Side chain variants of a minibinder against an acyl carrier protein

A surface that mixes exposed hydrocarbon with charged groups poses a double problem: a binder has to cover the nonpolar side chains without stranding the neighboring charges away from water or a partner. The site considered here, on an acyl carrier protein from Actinomycetes, is such a surface. All structures were computed, and every statement about binding rests on those calculations rather than on experiment.

Target sequence: MATFTQADLVGYIRQAAGEDEGFDLDGDIADITFADMGYDSVAMVEVTLLVERELGIGLPDDDKASKNSTPKQFVELVNELLPASI

Starting binder, 94 residues: SDPYVALKAAVKNGDKAAKKAALAEIEDELKRVEKEALKIVKDEKDREEIVTAVSKAIDEIKADNIDTPEELREFFEPVDIARRLAIALVKASQ

A model of the two together, with the target as the first chain:
Amino acid sequence: MATFTQADLVGYIRQAAGEDEGFDLDGDIADITFADMGYDSVAMVEVTLLVERELGIGLPDDDKASKNSTPKQFVELVNELLPASI
Amino acid sequence: SDPYVALKAAVKNGDKAAKKAALAEIEDELKRVEKEALKIVKDEKDREEIVTAVSKAIDEIKADNIDTPEELREFFEPVDIARRLAIALVKASQ
């Protein structure tokens, strides 16, 4: 079984979309929207596709997994969707 | 605004009409990005790079071989390259 963390999300963001200048993705970002960190719709779609592939889940295609959500919200959503598996 | 989100949803749902609509919006956006970048970028080689990158992305739109999540991920690569290249060369020209 796996629990999805903010650190996991940051890893996927770096892989899919990169790190925006001026933001420390290892900092206190839990309540900052992805849009305010400088990520656009293309970046967030790439991140969600990577997360869906790696975790075998389907994320909703609405505001809950969009640039208007925060890392805290995204992490909570993923953990709600993760199956009980190895 | 969010044709990329619409495209992802359309591919996942197998909604071909929504897919074609989203792809049309993305094509229009790429053409606008190219047009605006070429107003500013004057170096002939840089202009050729922008045109080539946008043309490649539009070719992928026209091919419409985007039926699975993996194919969707592969599709975003040329689109992202074209958008980022145009922005970078505009900045370098100012």

In the starting model, binder helices 1 and 4 lay against a target helix carrying the nonpolar V42, V45 and L49. Around these sat the target's acidic D40, E46, E52 and D61 and its basic R53. Each variant was made from the best design so far, called the incumbent, and compared with it.

Were the binder to take on R73S, the predicted result would be little change in binding. On helix 4, R73 had rested against target L49 and R53, bringing two positive charges together. Serine removed that pairing but only grazed target E46 and L49, and the salt bridge from binder E70 to target R53 disappeared. Relief of repulsion may have been offset by lost contact, and the edit was not kept.

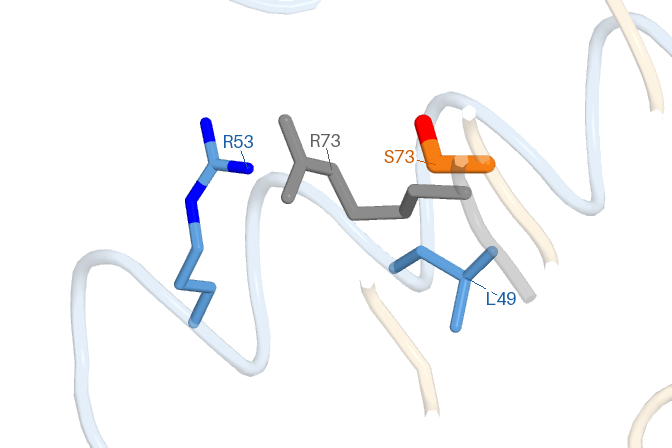
R73S beside target L49 and R53, with the old side chain gray, the new one orange and target residues blue. The close-ups each come from a single predicted structure, whose polar contacts are dashed; the text counts only contacts that most of the models share.

Carrying R73Y, the binder was predicted to bind much like the incumbent. The uncharged ring lay against target L49 and L50, but the bridge between binder E70 and target R53 was again lost. Gains and losses plausibly cancelled, and the starting design stayed.

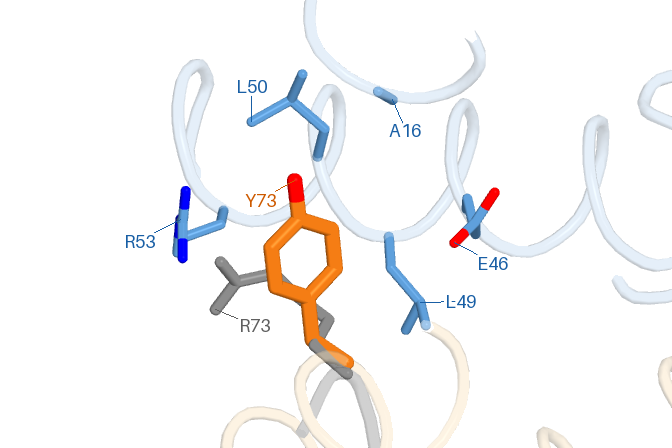
R73Y with target E46, L49, L50 and R53.

Versus the incumbent, K8L was computed to bind far worse. K8, on helix 1, had laid its hydrocarbon stem across target V45 and L49 while its amine formed salt bridges with target E52 and D61. Leucine offers hydrocarbon without the charge, a likely reason for the loss, although the variant could not be placed reliably on the target. K8 was retained.

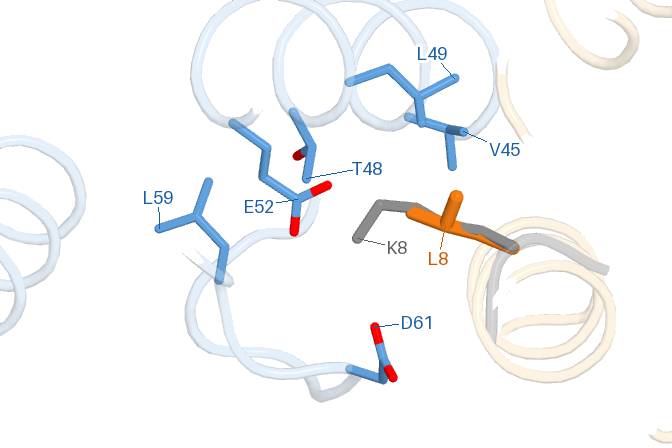
K8L with target V45, L49, E52 and D61.

With S1Q and K8A together, the modelled association seemed to deteriorate sharply, and no dependable bound arrangement emerged. Binder S1, in the terminal loop, had made no consistent target contact, whereas alanine at position 8 lacks both the charge and the reach of lysine. K8A was the likelier cause, though the pair did not separate the two. Neither was kept.

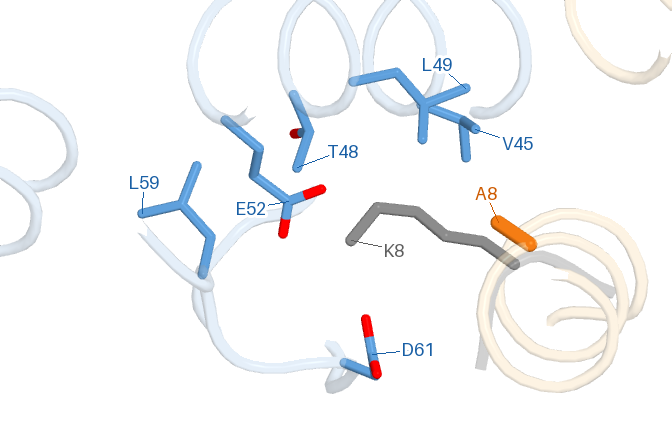
K8A with target V45, L49, E52 and D61.

Upon D80R, the complex was predicted to form more readily. D80, on helix 4, had held a negative charge close to target E46. Arginine replaced that pairing with a salt bridge, leaned on target A17 and E46, and hydrogen bonded to the backbone of target A16. Binder R84 also gained a salt bridge to target E21. Either the new contacts or the removal of repulsion could have helped, and this variant became the incumbent.

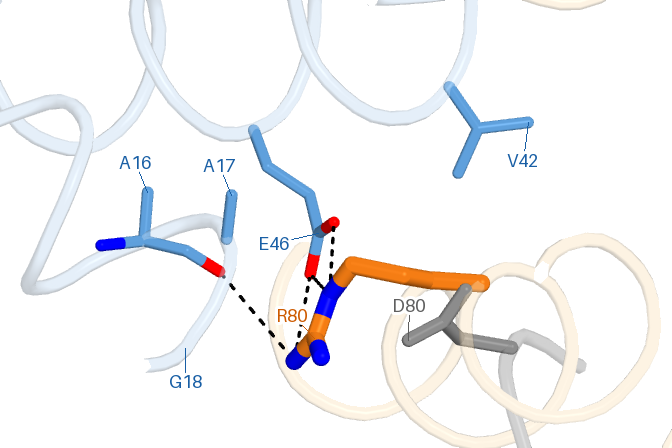
D80R with target A16, A17 and E46.

Were this new incumbent to take on K8L, the expected result would be a loss of binding. Here the complex could be modelled, and leucine still covered target V45 and L49, but the salt bridges to target E52 and D61 were gone. This suggested that nonpolar contact alone could not do the job of the lysine, which stayed.

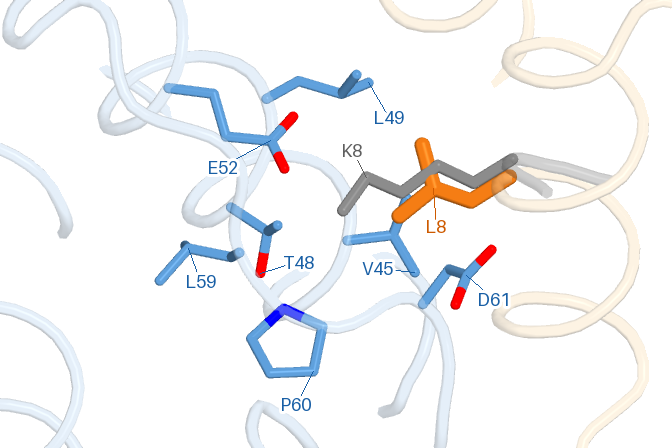
K8L among target V45, T48, L49, E52 and D61.

Carrying R80Q, the binder was expected to bind about as well as the incumbent. Glutamine settled against target V42 and gave up the arginine's contacts with target A16, A17 and E46, while binder R84 lost its bridge to target E21. Since a neutral residue served about equally, the earlier gain probably owed much to removing the aspartate. The incumbent kept R80.

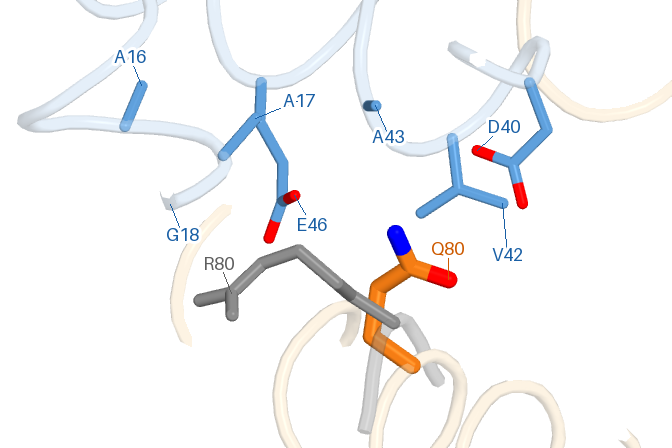
R80Q with target A16, A17, V42 and E46.

Versus the incumbent, R73M was predicted to bind better. Arginine had touched target L49 while sitting near the like charge of target R53, and methionine fitted against L49, L50 and R53. Elsewhere, binder K12 gained a hydrogen bond to the backbone of target L59, and binder R84 lost its bridge to target E21. Serine and tyrosine had removed the same charge without benefit, albeit in the starting design, so the fit of a flexible nonpolar chain probably mattered too. R73M was carried forward.

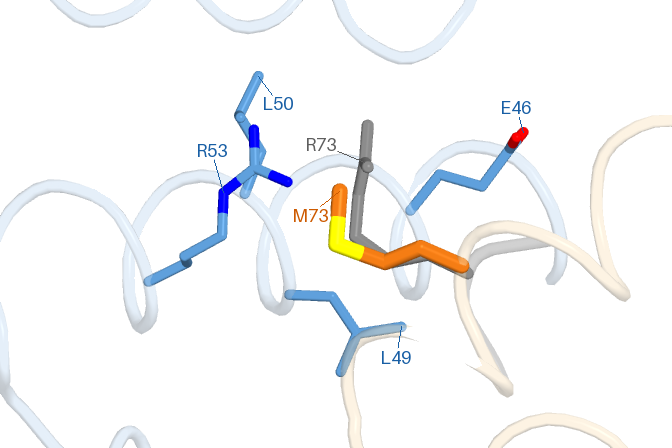
R73M with target L49, L50 and R53.

With R80Y, the computed association seemed to deteriorate. Tyrosine contacted target A17, V42 and A43 and hydrogen bonded to the A17 backbone, but gave up the salt bridge to target E46. On helix 1, binder K12 lost its links to the target's L59 backbone and D61. Glutamine had forgone the E46 bridge at no clear cost, so the bulky ring may instead have shifted how the binder sat. The edit was dropped.

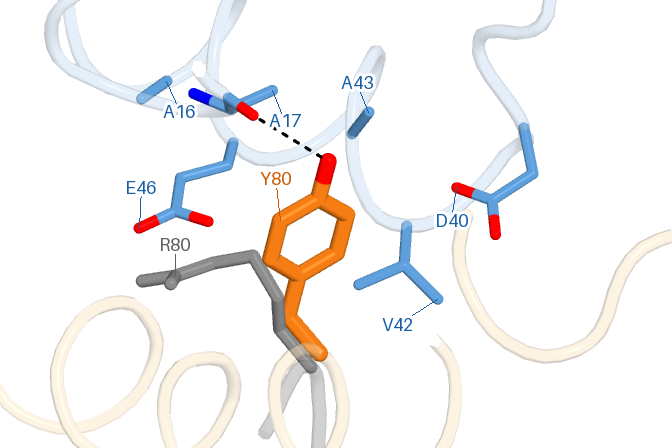
R80Y with target A17, V42, A43 and E46.

Upon Y4L, the complex was predicted to form far less readily. Y4, early in helix 1, had rested on target V42, and the leucine variant had no trustworthy placement. That modest contact does not explain so large a loss, though the broad ring may have supplied a shape that leucine could not. Y4 was retained.

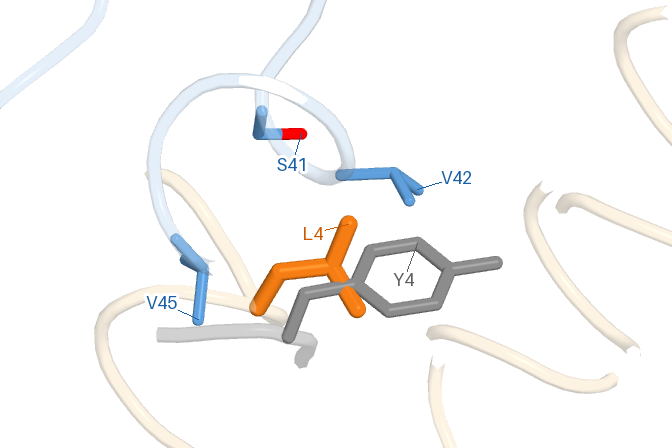
Y4L with target S41, V42 and V45.

Were the binder to take on E49K, the computed result would be essentially unchanged binding. Binder position 49 lies on helix 3, and neither side chain engaged the target consistently. Reversing a charge away from the interface apparently offered little, even against an acidic partner, and the incumbent stood.

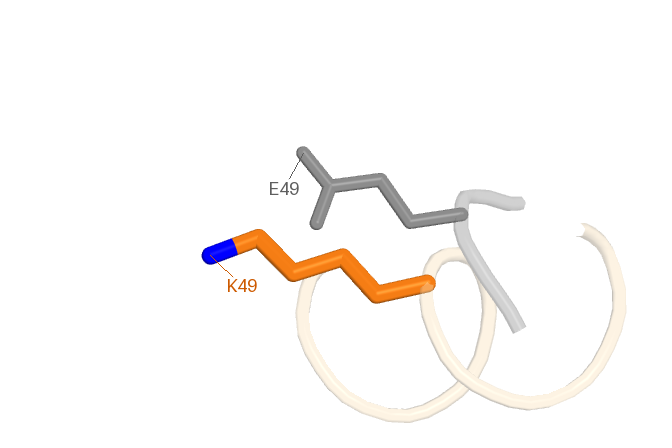
E49K, with no target residue near enough to be drawn.

Carrying V5I and R80Q, the binder was predicted to bind better than the incumbent. On helix 1, V5 had touched target D61, and the larger isoleucine reached D62 as well. At position 80, glutamine exchanged the salt bridge with target E46 for a hydrogen bond to target D40 and contact with V42. R80Q alone had been neutral in an earlier design, which hinted at a role for isoleucine, but this pair could not apportion the credit. Both edits were carried forward.

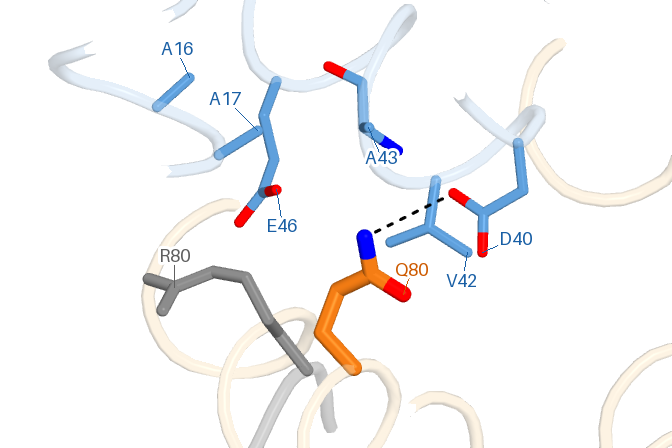
R80Q with target D40, V42 and E46.

Versus the incumbent, R83N was modelled as binding about equally well. R83, on helix 4, had formed a salt bridge with target D40 and lain against V42. The shorter asparagine made no lasting contact, and binder Q80 also lost its hydrogen bond to target D40. The contacts do not explain why this cost so little. R83 stayed.

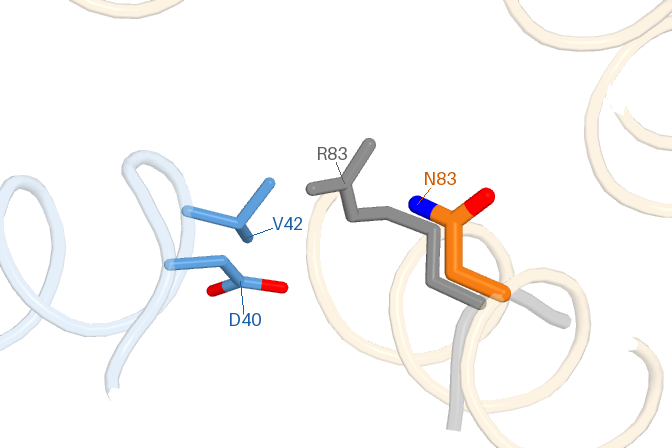
R83N with target D40 and V42.

With I40K, the predicted association seemed to hold. Binder position 40, on helix 2, had no persistent contact with the target as either residue. As on helix 3, added positive charge without a nearby partner brought no evident benefit, and the edit was not kept.

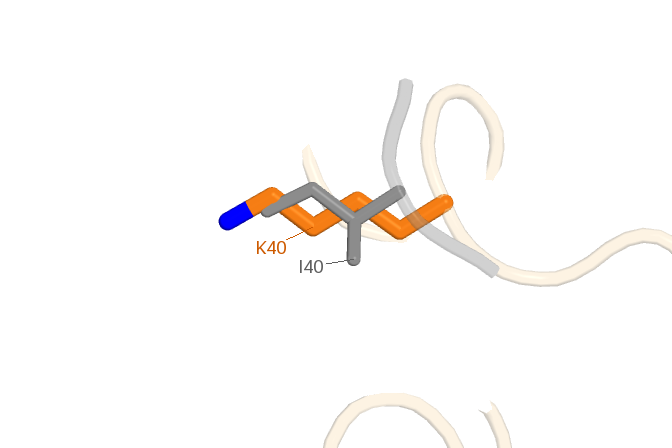
I40K, with no target residue within drawing distance.

Upon F76L, the complex was expected to form more readily. F76, on helix 4, had spanned target V42, V45, E46 and L49, and leucine kept all but L49. Reduced contact does not itself explain a gain, but a smaller side chain may have let the helices settle together more comfortably. This variant became the incumbent.

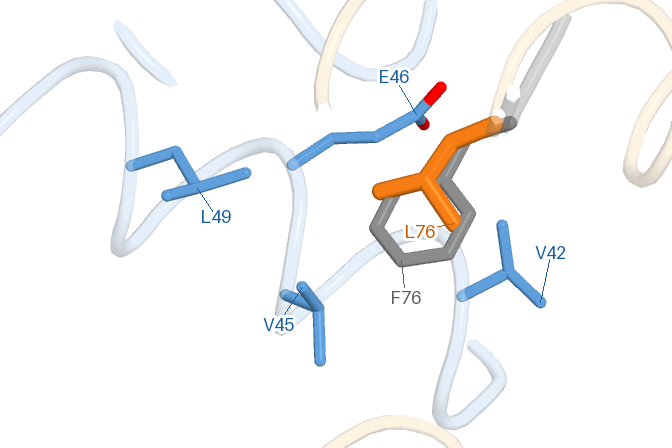
F76L with target V42, V45, E46 and L49.

Were the binder to take on I5V, the predicted result would be a loss of binding. Valine still met target D61 but no longer reached D62. This reversal isolated position 5 and indicated that isoleucine's extra carbon contributed, probably by filling space against the target loop, where even acidic residues offer surface for packing. I5 was retained.

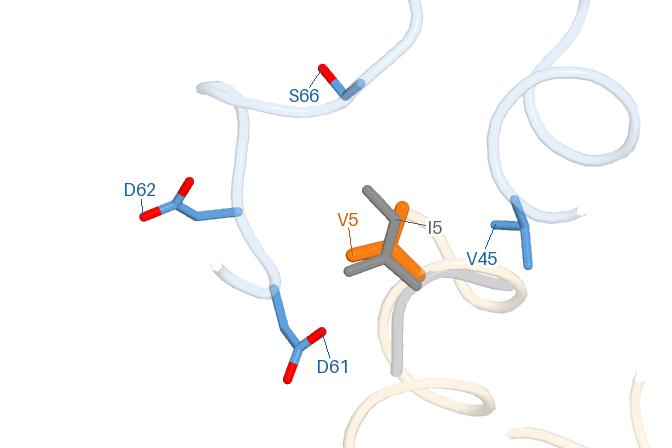
I5V with target V45, D61, D62 and S66.

Carrying D2L and I5L, the binder was computed to bind far worse than the incumbent, and its position on the target became uncertain. D2, in the loop before helix 1, had hydrogen bonded to target S41, which a leucine side chain cannot do. Leucine at position 5 branches differently from the isoleucine that had fitted against target D61 and D62. Either edit or both could have been responsible, and neither was kept.

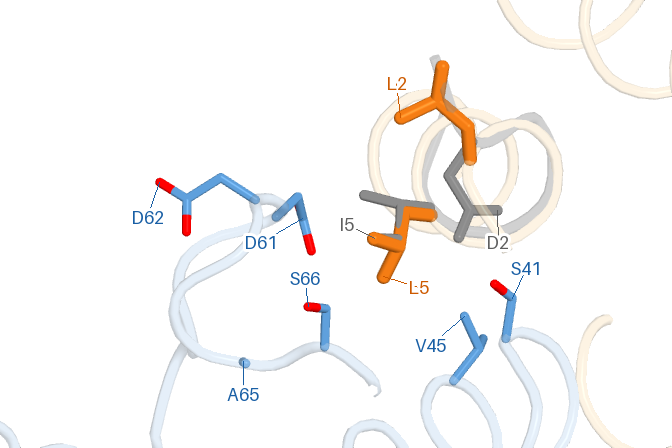
D2L and I5L, laid onto the earlier design's pose, with target S41, V45, D61 and D62.

The best design overall carried V5I, R73M, F76L and D80Q relative to the start. It was predicted to bind far better than the starting binder, with a confidently modelled interface.

Final sequence: SDPYIALKAAVKNGDKAAKKAALAEIEDELKRVEKEALKIVKDEKDREEIVTAVSKAIDEIKADNIDTPEELMEFLEPVQIARRLAIALVKASQ

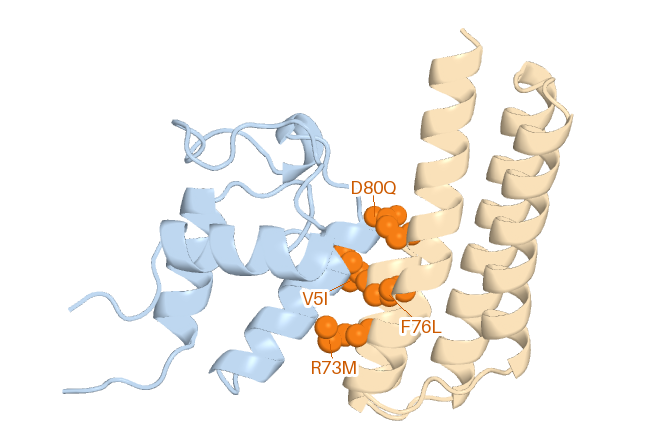
The whole final complex, with the target pale blue, the binder pale orange and side chains that differ from the start as orange spheres.

The predictions favored a binder that covered the target's V42, V45 and L49 and met the surrounding acids with specifically placed partners. On binder helix 1, that meant tyrosine at position 4, isoleucine at 5 against the target's D61 and D62, and lysine at 8, combining nonpolar contact with salt bridges to target E52 and D61. Binder K12 engaged the same acids and binder D2 bonded to target S41, although neither was varied alone.

On helix 4, the predictions favored a flexible nonpolar methionine at 73, leucine over phenylalanine at 76, and glutamine or arginine at 80, while the arginine at 83 appeared replaceable. Extra positive charge away from the interface gave no predicted benefit. The choices to avoid were an acid or a bulky ring at 80, an uncharged aliphatic residue at 8, leucine at 4, and leucines together at 2 and 5.